# A nanobody against an AraC family regulator, swap by swap

The target was a bacterial transcriptional regulator of the AraC family, possibly a single domain of the full protein. The site was a mostly helical surface on which hydrophobic patches lay among charged and polar side chains.

Target sequence: MEGSNTYRIREAIEQIIHHYDKPLRIEELAEVASMSVSSFHRNFKEVTAMSPLQFQKLLRLQEARRLLLSESADAADVAFRIGYERASQFSREYSRMFGSPPRADIKRLKENFHFE

Starting nanobody: QVQLQESGGGLVAAGGSLRLSCAASGNIAIFFVLGWYRQAPGKERELVASILVFGLTHYADSVKGRFTISRDNAKNTVYLAMASLKPEDTAVYYCAASTDRRSLLNTDDPKSYGYWGQGTQVTVSS

A model of the two together, with the target as the first chain:
């Protein structure tokens, strides 16, 4: 029972990682994991220590930070690419997670790194 | 072009302790996964410990309870505290990191890591 639930949750994790920029469909994820919605939430938190929505948010914001560091994309373009409908929402959630707005965070990170 | 550099290796008697450090030339906050691998002569490189961006850790069964991975973002450093060392822990230890979100599913696959240090030798004598 528990071993197959770990494998099943891994299937749902793959879907979230692959489609991180799209809205979560909890019923679809539960179906992928071959679980009821309530069982899916319980097992997902057991495996990842967070809810599916928290997990997606972390993926999105970490990917945004990576894109901003490695590309000459502006923050609004990155926000839309990772699935935010509004750049202002992206900036607020980014700041809550990392302690700084996107531009300030990236400026600080670039100033602390000399790759050459 | 983040570079990783290990230190803290050496010769230690069985039952002893060491702490390995991995200094990054760039900010380690950009990595989804940071980890320590080891490779003994004639063996495949194997995962020892990993730490995910949201704080979860994983350990190989052979080191669980004896080794602790941690990170200090302010110092751009990852640590591996090794206690109760055994001769079979003898290996070259490598720091590894990934910026690929898919590495969250494959922390024990060395192909999922794009950044590697030079390695530091740990030798445990009986």
């Amino acid at each position: 029972m528990e071993g197959s639930n770990t494998y099943r949750i891994r299937e749902a994790i793959e879907q979230i990682i692959h489609h991180y920029d799209k809205p979560l469909r909890i019923e679809e994820l539960a179906e992928v994991a071959s679980m009821s919605v309530s069982s899916f939430h319980r097992n997902f938190k057991e495996v990842t220590a967070m809810s599916p929505l928290q997990f997606q948010k972390l993926l999105r914001l970490q990917e945004a930070r990576r894109l901003l560091l490695s590309e000459s994309a502006d923050a609004a373009d990155v926000a839309f690419r990772i699935g935010y409908e509004r750049a202002s929402q992206f900036s607020r959630e980014y700041s809550r997670m990392f302690g700084s707005p996107p531009r300030a965070d990236i400026k600080r990170l670039k100033e602390n790194f000399h790759f050459e | 072009q983040v570079q990783l550099q290990e230190s803290g290796g050496g010769l230690v008697a069985a039952g002893g302790s060491l702490r390995l450090s991995c200094a990054a030339s760039g900010n380690i906050a950009i990595f989804f996964v940071l980890g320590w691998y080891r490779q003994a002569p004639g063996k495949e490189r194997e995962l020892v410990a990993s730490i995910l961006v949201f704080g979860l850790t994983h350990y190989a069964d052979s080191v669980k309870g004896r080794f602790t991975i941690s990170r200090d973002n302010a110092k751009n450093t990852v640590y591996l505290a090794m206690a109760s060392l055994k001769p079979e822990d003898t290996a070259v230890y490598y720091c590894a990191a990934s910026t690929d979100r898919r590495s969250l599913l494959n922390t024990d696959d060395p192909k999922s890591y794009g950044y590697w240090g030079q390695g530091t030798q740990v030798t445990v004598s009986s």

All structures and outcomes below came from computational prediction, and none was tested by experiment. Residues are numbered sequentially along each chain, without an antibody numbering scheme.

All three binding loops initially met the target. In CDR1, N27 lay against target L109 and F113, I30 against target L69, and F32 against target Q62. In CDR2, V53 also met Q62, while F54 covered target M50, F55 and L58. CDR3 reached the target's stretch from R10 to Y20, along with E63 and R66.

Each mutant was made by swapping binder residues in the template, meaning the best design up to that point.

## 1. L105→G

L105→G likely made the nanobody a looser binder than the template. In CDR3, the leucine had rested against target R10, I13, E14 and I17, with its backbone hydrogen-bonded to R10. The mutant could not be placed reliably on the target. Glycine removes the side chain and frees the backbone, either of which may have unsettled the loop.

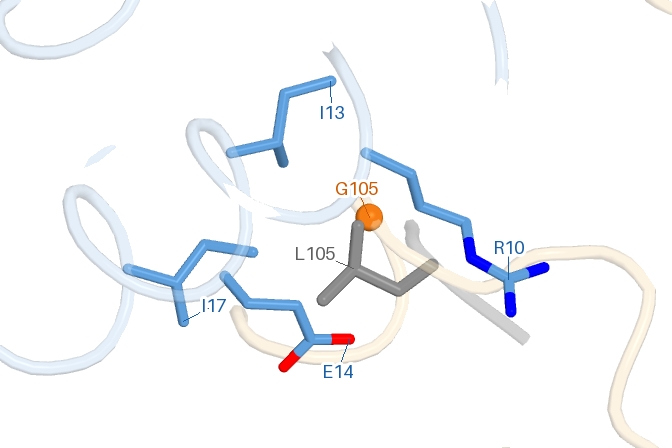
L105→G beside target R10, I13, E14 and I17, with the old side chain gray, the new one orange and target residues blue. The close-ups each come from a single predicted structure, whose polar contacts are dashed; the description keeps to bonds found in a majority of the models.

## 2. R101→Q

The R101→Q mutant was compared with the template, and its predicted binding was worse. In CDR3, R101 had formed a salt bridge with target E63, hydrogen-bonded to the backbone of target I17, and lain against I17 and Y20. No dependable binding mode emerged with glutamine, which is shorter and uncharged and probably could not serve all these partners at once.

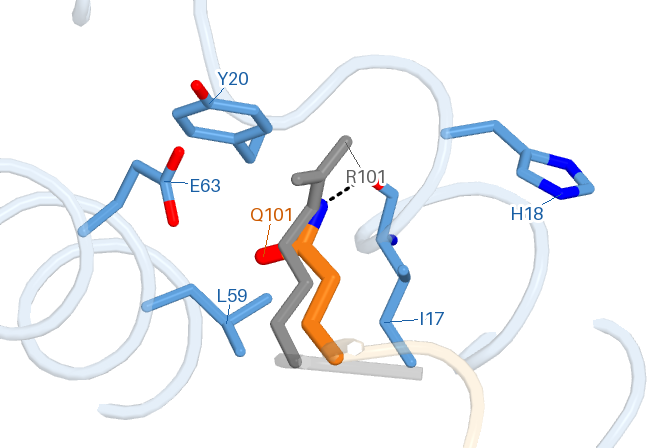
R101→Q with target I17, Y20, L59 and E63.

## 3. L56→P and R101→I

The affinity predicted for L56→P with R101→I trailed that of the template. L56 in CDR2 had only grazed target V47 and T48, whereas R101 had made polar bonds that an isoleucine side chain cannot form. Proline may also have strained CDR2. The mutant's placement was uncertain, and the two effects could not be separated.

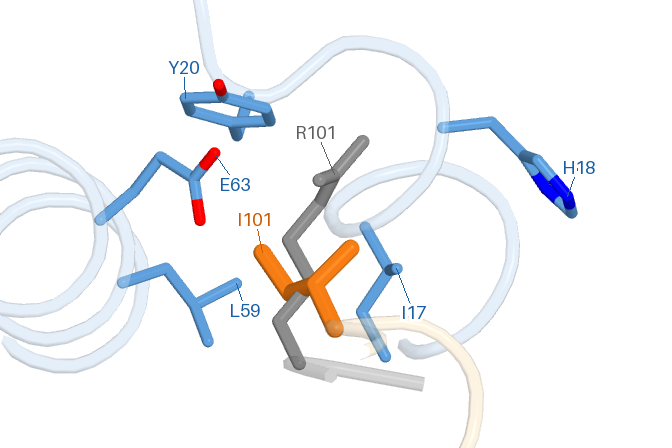
R101→I with target I17, Y20, L59 and E63.

## 4. A29→E

The binder carrying A29→E far outperformed the template in predicted binding. In CDR1, alanine had scarcely reached target Q62 and R65. Glutamate formed salt bridges with target R65 and R108, while its backbone hydrogen-bonded to Q62 and R65. An acid between two arginines plausibly made use of positive charge that alanine had left unanswered.

Elsewhere, framework Q3 and Q5 settled against target F115, and framework S25 formed a backbone-to-backbone hydrogen bond with target F113, which binder N27 no longer touched. This mutant, with its new framework contacts to the target's tail, became the template.

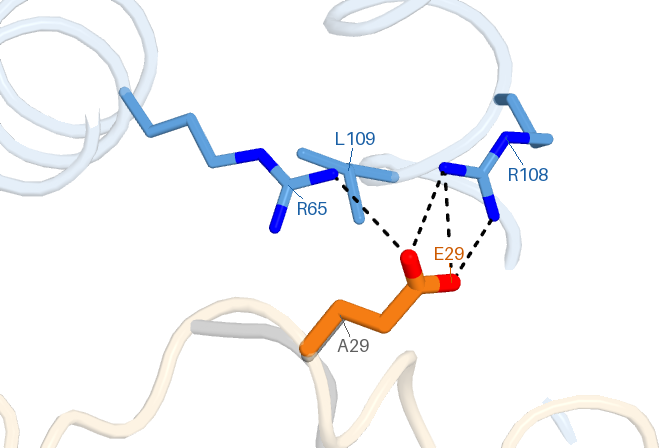
A29→E with target R65, R108 and L109.

## 5. I30→D and F31→R

Together, I30→D and F31→R were a large predicted setback. In the template's CDR1, I30 lay against target L109 and hydrogen-bonded through its backbone to target Q62, which F31 only brushed. The mutant found no convincing position. Two new charges in place of hydrophobic residues may have disrupted the loop's fit.

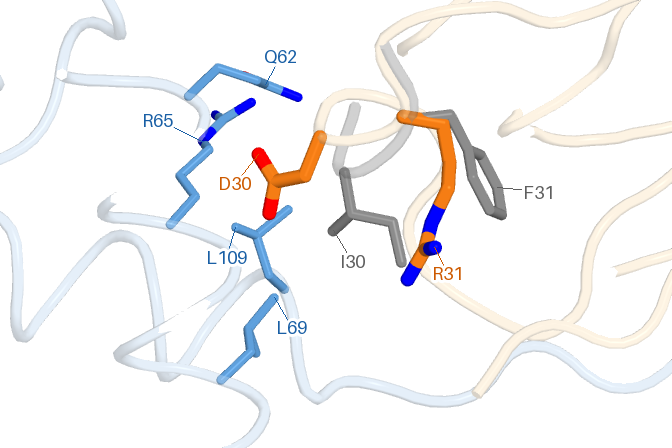
I30→D and F31→R laid onto the earlier design's pose, with target Q62, R65, L69 and L109.

## 6. T99→Q and L105→W

T99→Q with L105→W was predicted to loosen binding relative to the template. In CDR3, Q99 leaned on target R66, which threonine had hardly reached. W105 kept target I13 and I17 but lost E14 and R10, including the hydrogen bond.

Binder L56 gained contact with target T48, while binder Q3, N27 and I30 lost contacts with target F115, R108 and L109, respectively. The bulky indole may have shifted the binder, although neither swap was tested alone.

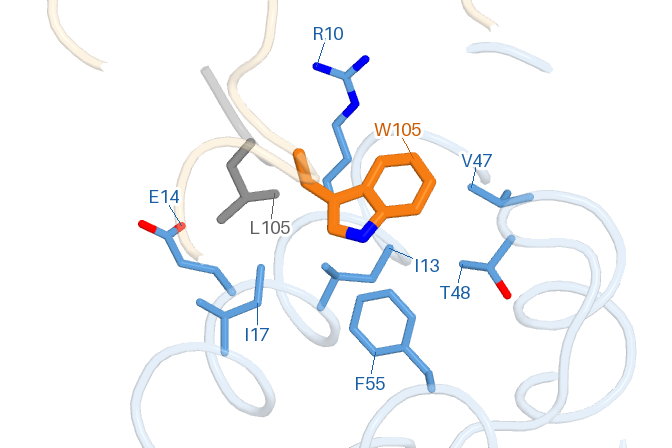
L105→W with target R10, I13, E14, I17 and their neighbors.

## 7. L104→F

Against the template, the modelled binding of L104→F was judged worse. Both side chains at this CDR3 position touched target I17, so the local contacts did not explain the result. The framework's contacts with the target's tail disappeared, perhaps because the larger ring nudged the binder.

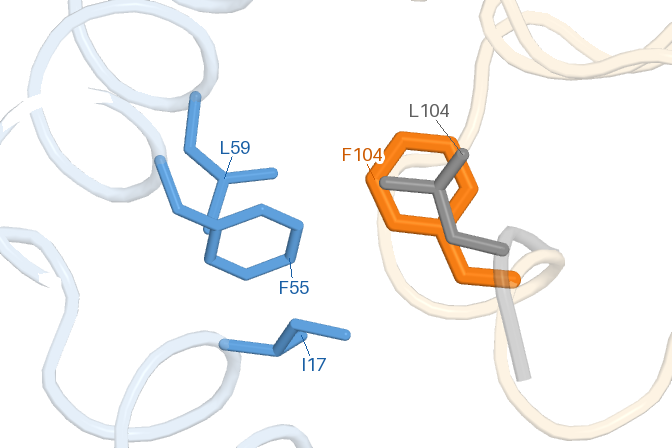
L104→F with target I17, F55 and L59.

## 8. F32→H and R101→K

The computed affinity with F32→H and R101→K fell far below the template's. In CDR1, H32 kept phenylalanine's contact with target Q62 but lost target L59. K101 lay along target I17, Y20 and L59, yet made neither the E63 salt bridge nor the hydrogen bond to I17.

Binder L56 gained target T48 and binder R102 hydrogen-bonded to target H18, while the tail contacts vanished. Positive charge alone apparently did not reproduce arginine's bonding, though histidine may have shared the blame.

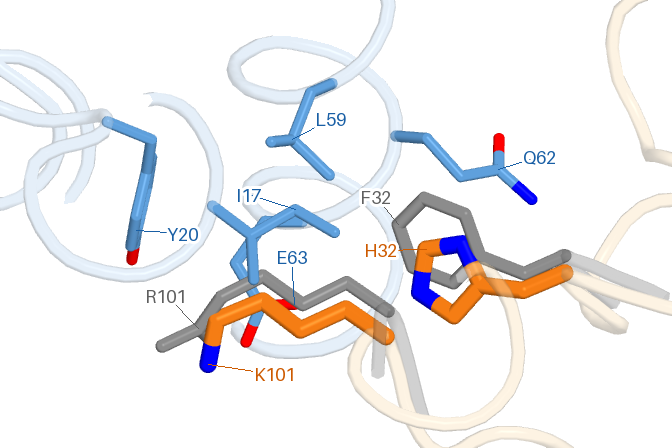
R101→K and F32→H with target I17, Y20, L59, Q62 and E63.

## 9. L56→E

The binder carrying L56→E greatly underperformed the template in predicted binding. Like leucine, glutamate only skimmed target V47, but the framework lost its contacts with the tail. A charge beside a nonpolar residue may have been costly, although so faint a contact did not explain so large a drop.

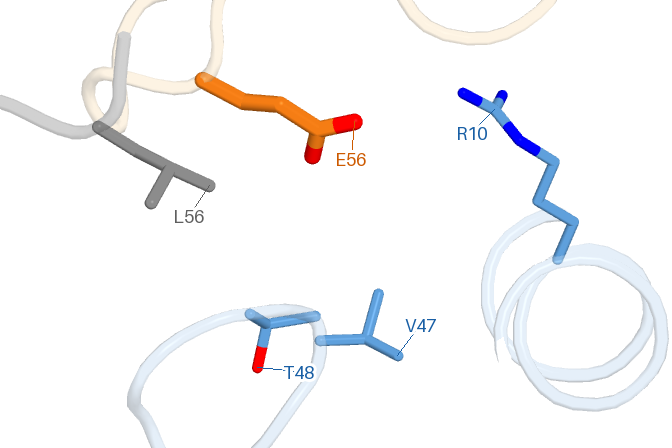
L56→E with target R10, V47 and T48.

## 10. I30→L and F54→E

The prediction for I30→L with F54→E was a major setback. L30 kept the backbone hydrogen bond to target Q62 but moved from target L109 to R65 and L69. In CDR2, E54 still touched target L58 but lost target M50.

Binder N27 and N106 gained hydrogen bonds to the target's L109 backbone and R10, respectively, and the tail contacts were lost. Placing an acid on a hydrophobic patch seemed the likelier cause, but the pairing left this unproven.

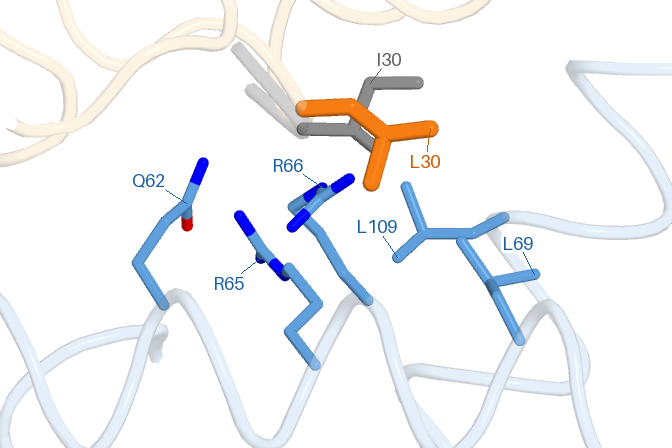
I30→L with target Q62, R65, L69 and L109.

## 11. R101→Q and N106→Y

R101→Q with N106→Y was expected to make a much looser binder than the template. Q101 touched target L59 and hydrogen-bonded to its backbone, giving up target I17, Y20 and E63. In CDR3, Y106 merely exchanged a glancing contact with target R10 for one with E14.

Binder R102 gained a salt bridge to target E14 and binder N27 bonded to the target's L109 backbone, while the tail contacts went. The result agreed with the earlier cost of R101→Q alone.

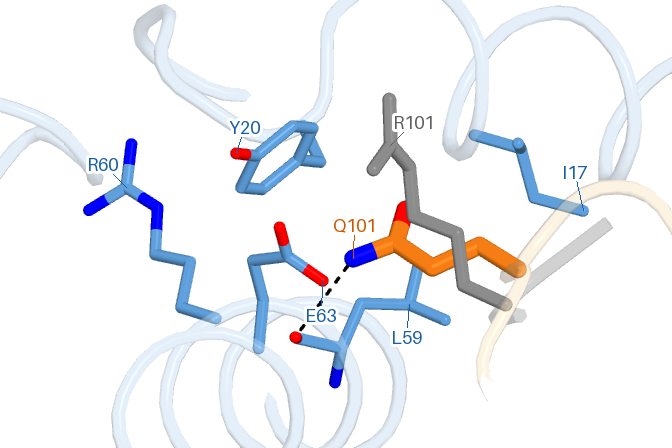
R101→Q with target I17, Y20, L59, R60 and E63.

## 12. F32→N

When F32→N was set against the template, its predicted binding was worse. The ring had covered target L59 and Q62, whereas asparagine offered only a hydrogen bond to Q62. With no other contacts changed, this suggested that the ring's packing was worth more than the new polar bond.

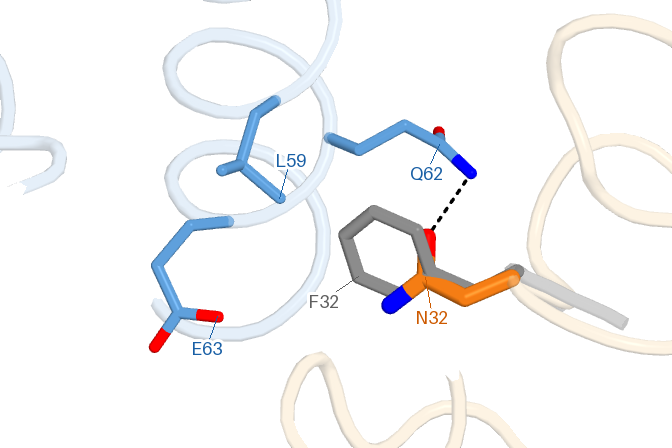
F32→N with target L59, Q62 and E63.

## 13. F32→H and V53→N

The affinity expected from F32→H with V53→N lagged far behind the template's. F32 had met target L59 and Q62, and V53 in CDR2 had met target L58. No trustworthy arrangement was found for the mutant. Both swaps put more polar groups opposite leucines, which probably weakened this hydrophobic part of the interface.

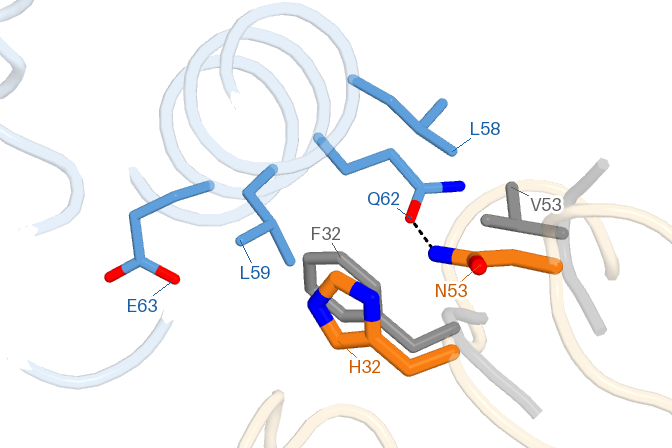
F32→H and V53→N with target L58, L59, Q62 and E63.

## 14. F54→P

Carrying F54→P, the binder fell far short of the template in modelled binding. Phenylalanine had rested on target M50 and L58, while proline made no consistent contact. The backbone of binder F31 gained a hydrogen bond to target Q62, but the tail contacts were lost. Proline presumably left the hydrophobic patch uncovered and may also have reshaped CDR2.

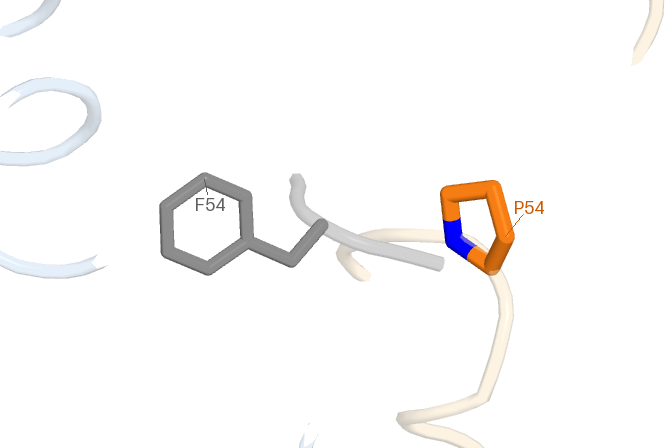
F54→P with the old binder laid onto the new pose and no target residue near enough to draw.

## 15. F31→W and T99→E

F31→W with T99→E was a roughly neutral change in predicted binding. Before and after, binder position 31 only brushed target Q62 and position 99 only brushed target R66, with no salt bridge from the new glutamate.

Binder N27 gained a hydrogen bond to the target's L109 backbone. The tail contacts disappeared here too, so their loss alone was a poor explanation for other setbacks. The template was kept.

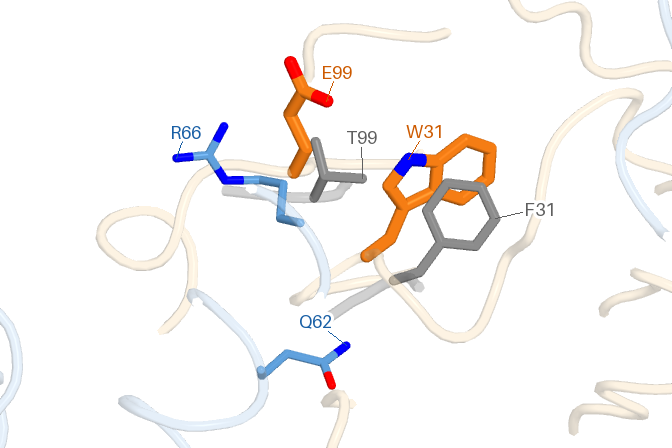
T99→E and F31→W with target Q62 and R66.

## 16. I30→G

I30→G was predicted to make the binder far looser than the template. Isoleucine had supplied packing against target L109 and a backbone hydrogen bond to target Q62, and without it the complex was poorly defined. Glycine can form the same backbone bond, so the side chain probably mattered for hydrophobic contact or for holding CDR1 in shape.

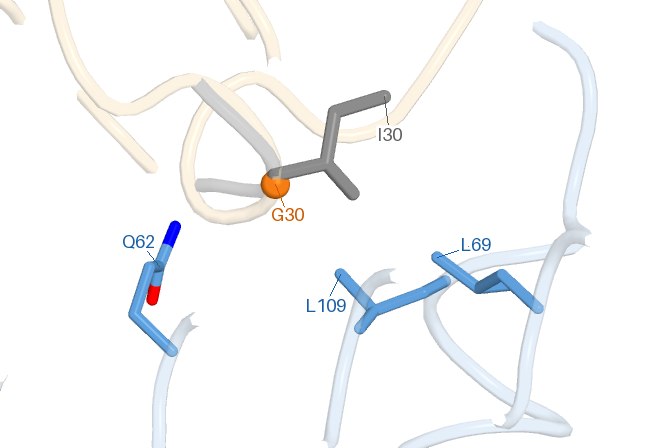
I30→G laid onto the earlier design's pose, with target Q62, L69 and L109.

## 17. L105→D

The computed binding of L105→D was judged far worse than the template's. Leucine had spanned target R10, I13, E14 and I17, whereas the mutant had no reliable placement. Despite the nearby arginine, aspartate may have been repelled by E14 and poorly solvated beside the two isoleucines.

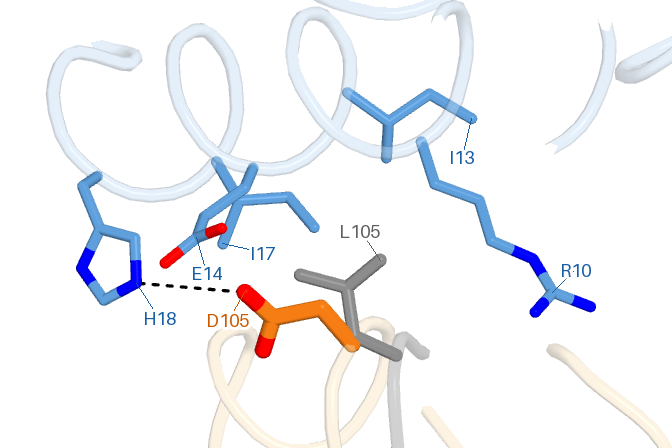
L105→D with target R10, I13, E14, I17 and H18.

## 18. N27→S and L105→S

The predicted affinity conferred by N27→S with L105→S exceeded that of the template. In CDR1, N27 had hydrogen-bonded to the backbone of target R108 and lain against target L109, whereas serine only grazed target L109 and N112. S105 kept just target E14 among leucine's partners.

The gains lay elsewhere. Binder V2 met target F113, binder F32 reached target E63, and the backbone bond of binder S25 moved from target F113 to H114, while binder Q3 and Q5 left target F115. Smaller side chains may have let the binder reseat itself, but the local contacts did not explain the gain, and neither swap could be credited alone. Both were carried forward.

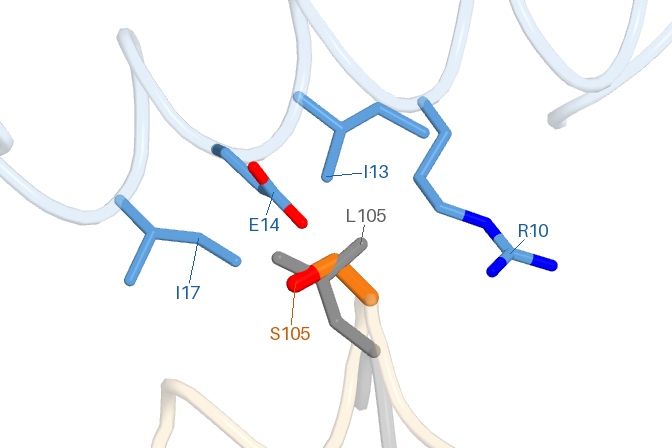
L105→S with target R10, I13, E14 and I17.

## The resulting design and the target's preferences

The best design carried N27→S, A29→E and L105→S. Its predicted binding was far better than the starting nanobody's, and its interface was modelled with confidence.

Final sequence: QVQLQESGGGLVAAGGSLRLSCAASGSIEIFFVLGWYRQAPGKERELVASILVFGLTHYADSVKGRFTISRDNAKNTVYLAMASLKPEDTAVYYCAASTDRRSLSNTDDPKSYGYWGQGTQVTVSS

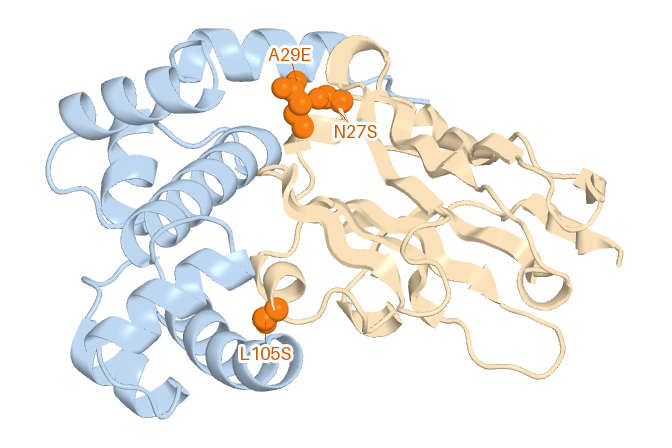
The whole final complex, with the target pale blue, the binder pale orange and the side chains changed by N27→S, A29→E and L105→S as orange spheres.

The predictions favored two charged anchors on the binder. Glutamate at 29 faced target R65 and R108, keeping its R108 salt bridge in the final design. Arginine at 101 linked target E63 to the I17 backbone, and every mutant replacing it fared worse, even though it ended up near the like charge of target R66.

Around these anchors, the predictions favored hydrophobic side chains: isoleucine at 30 near target L69 or L109, phenylalanine at 32 over target L59 and Q62, and phenylalanine at 54 on target M50, F55 and L58. Leucine was preferred to glutamate at 56 and to phenylalanine at 104. Binder positions 31 and 99 tolerated one joint swap, and 105 accepted leucine or, alongside S27, serine.

The changes to avoid, by these predictions, were glycine at binder positions 30 or 105, proline at 54, asparagine at 32, and acids facing the target's hydrophobic patches.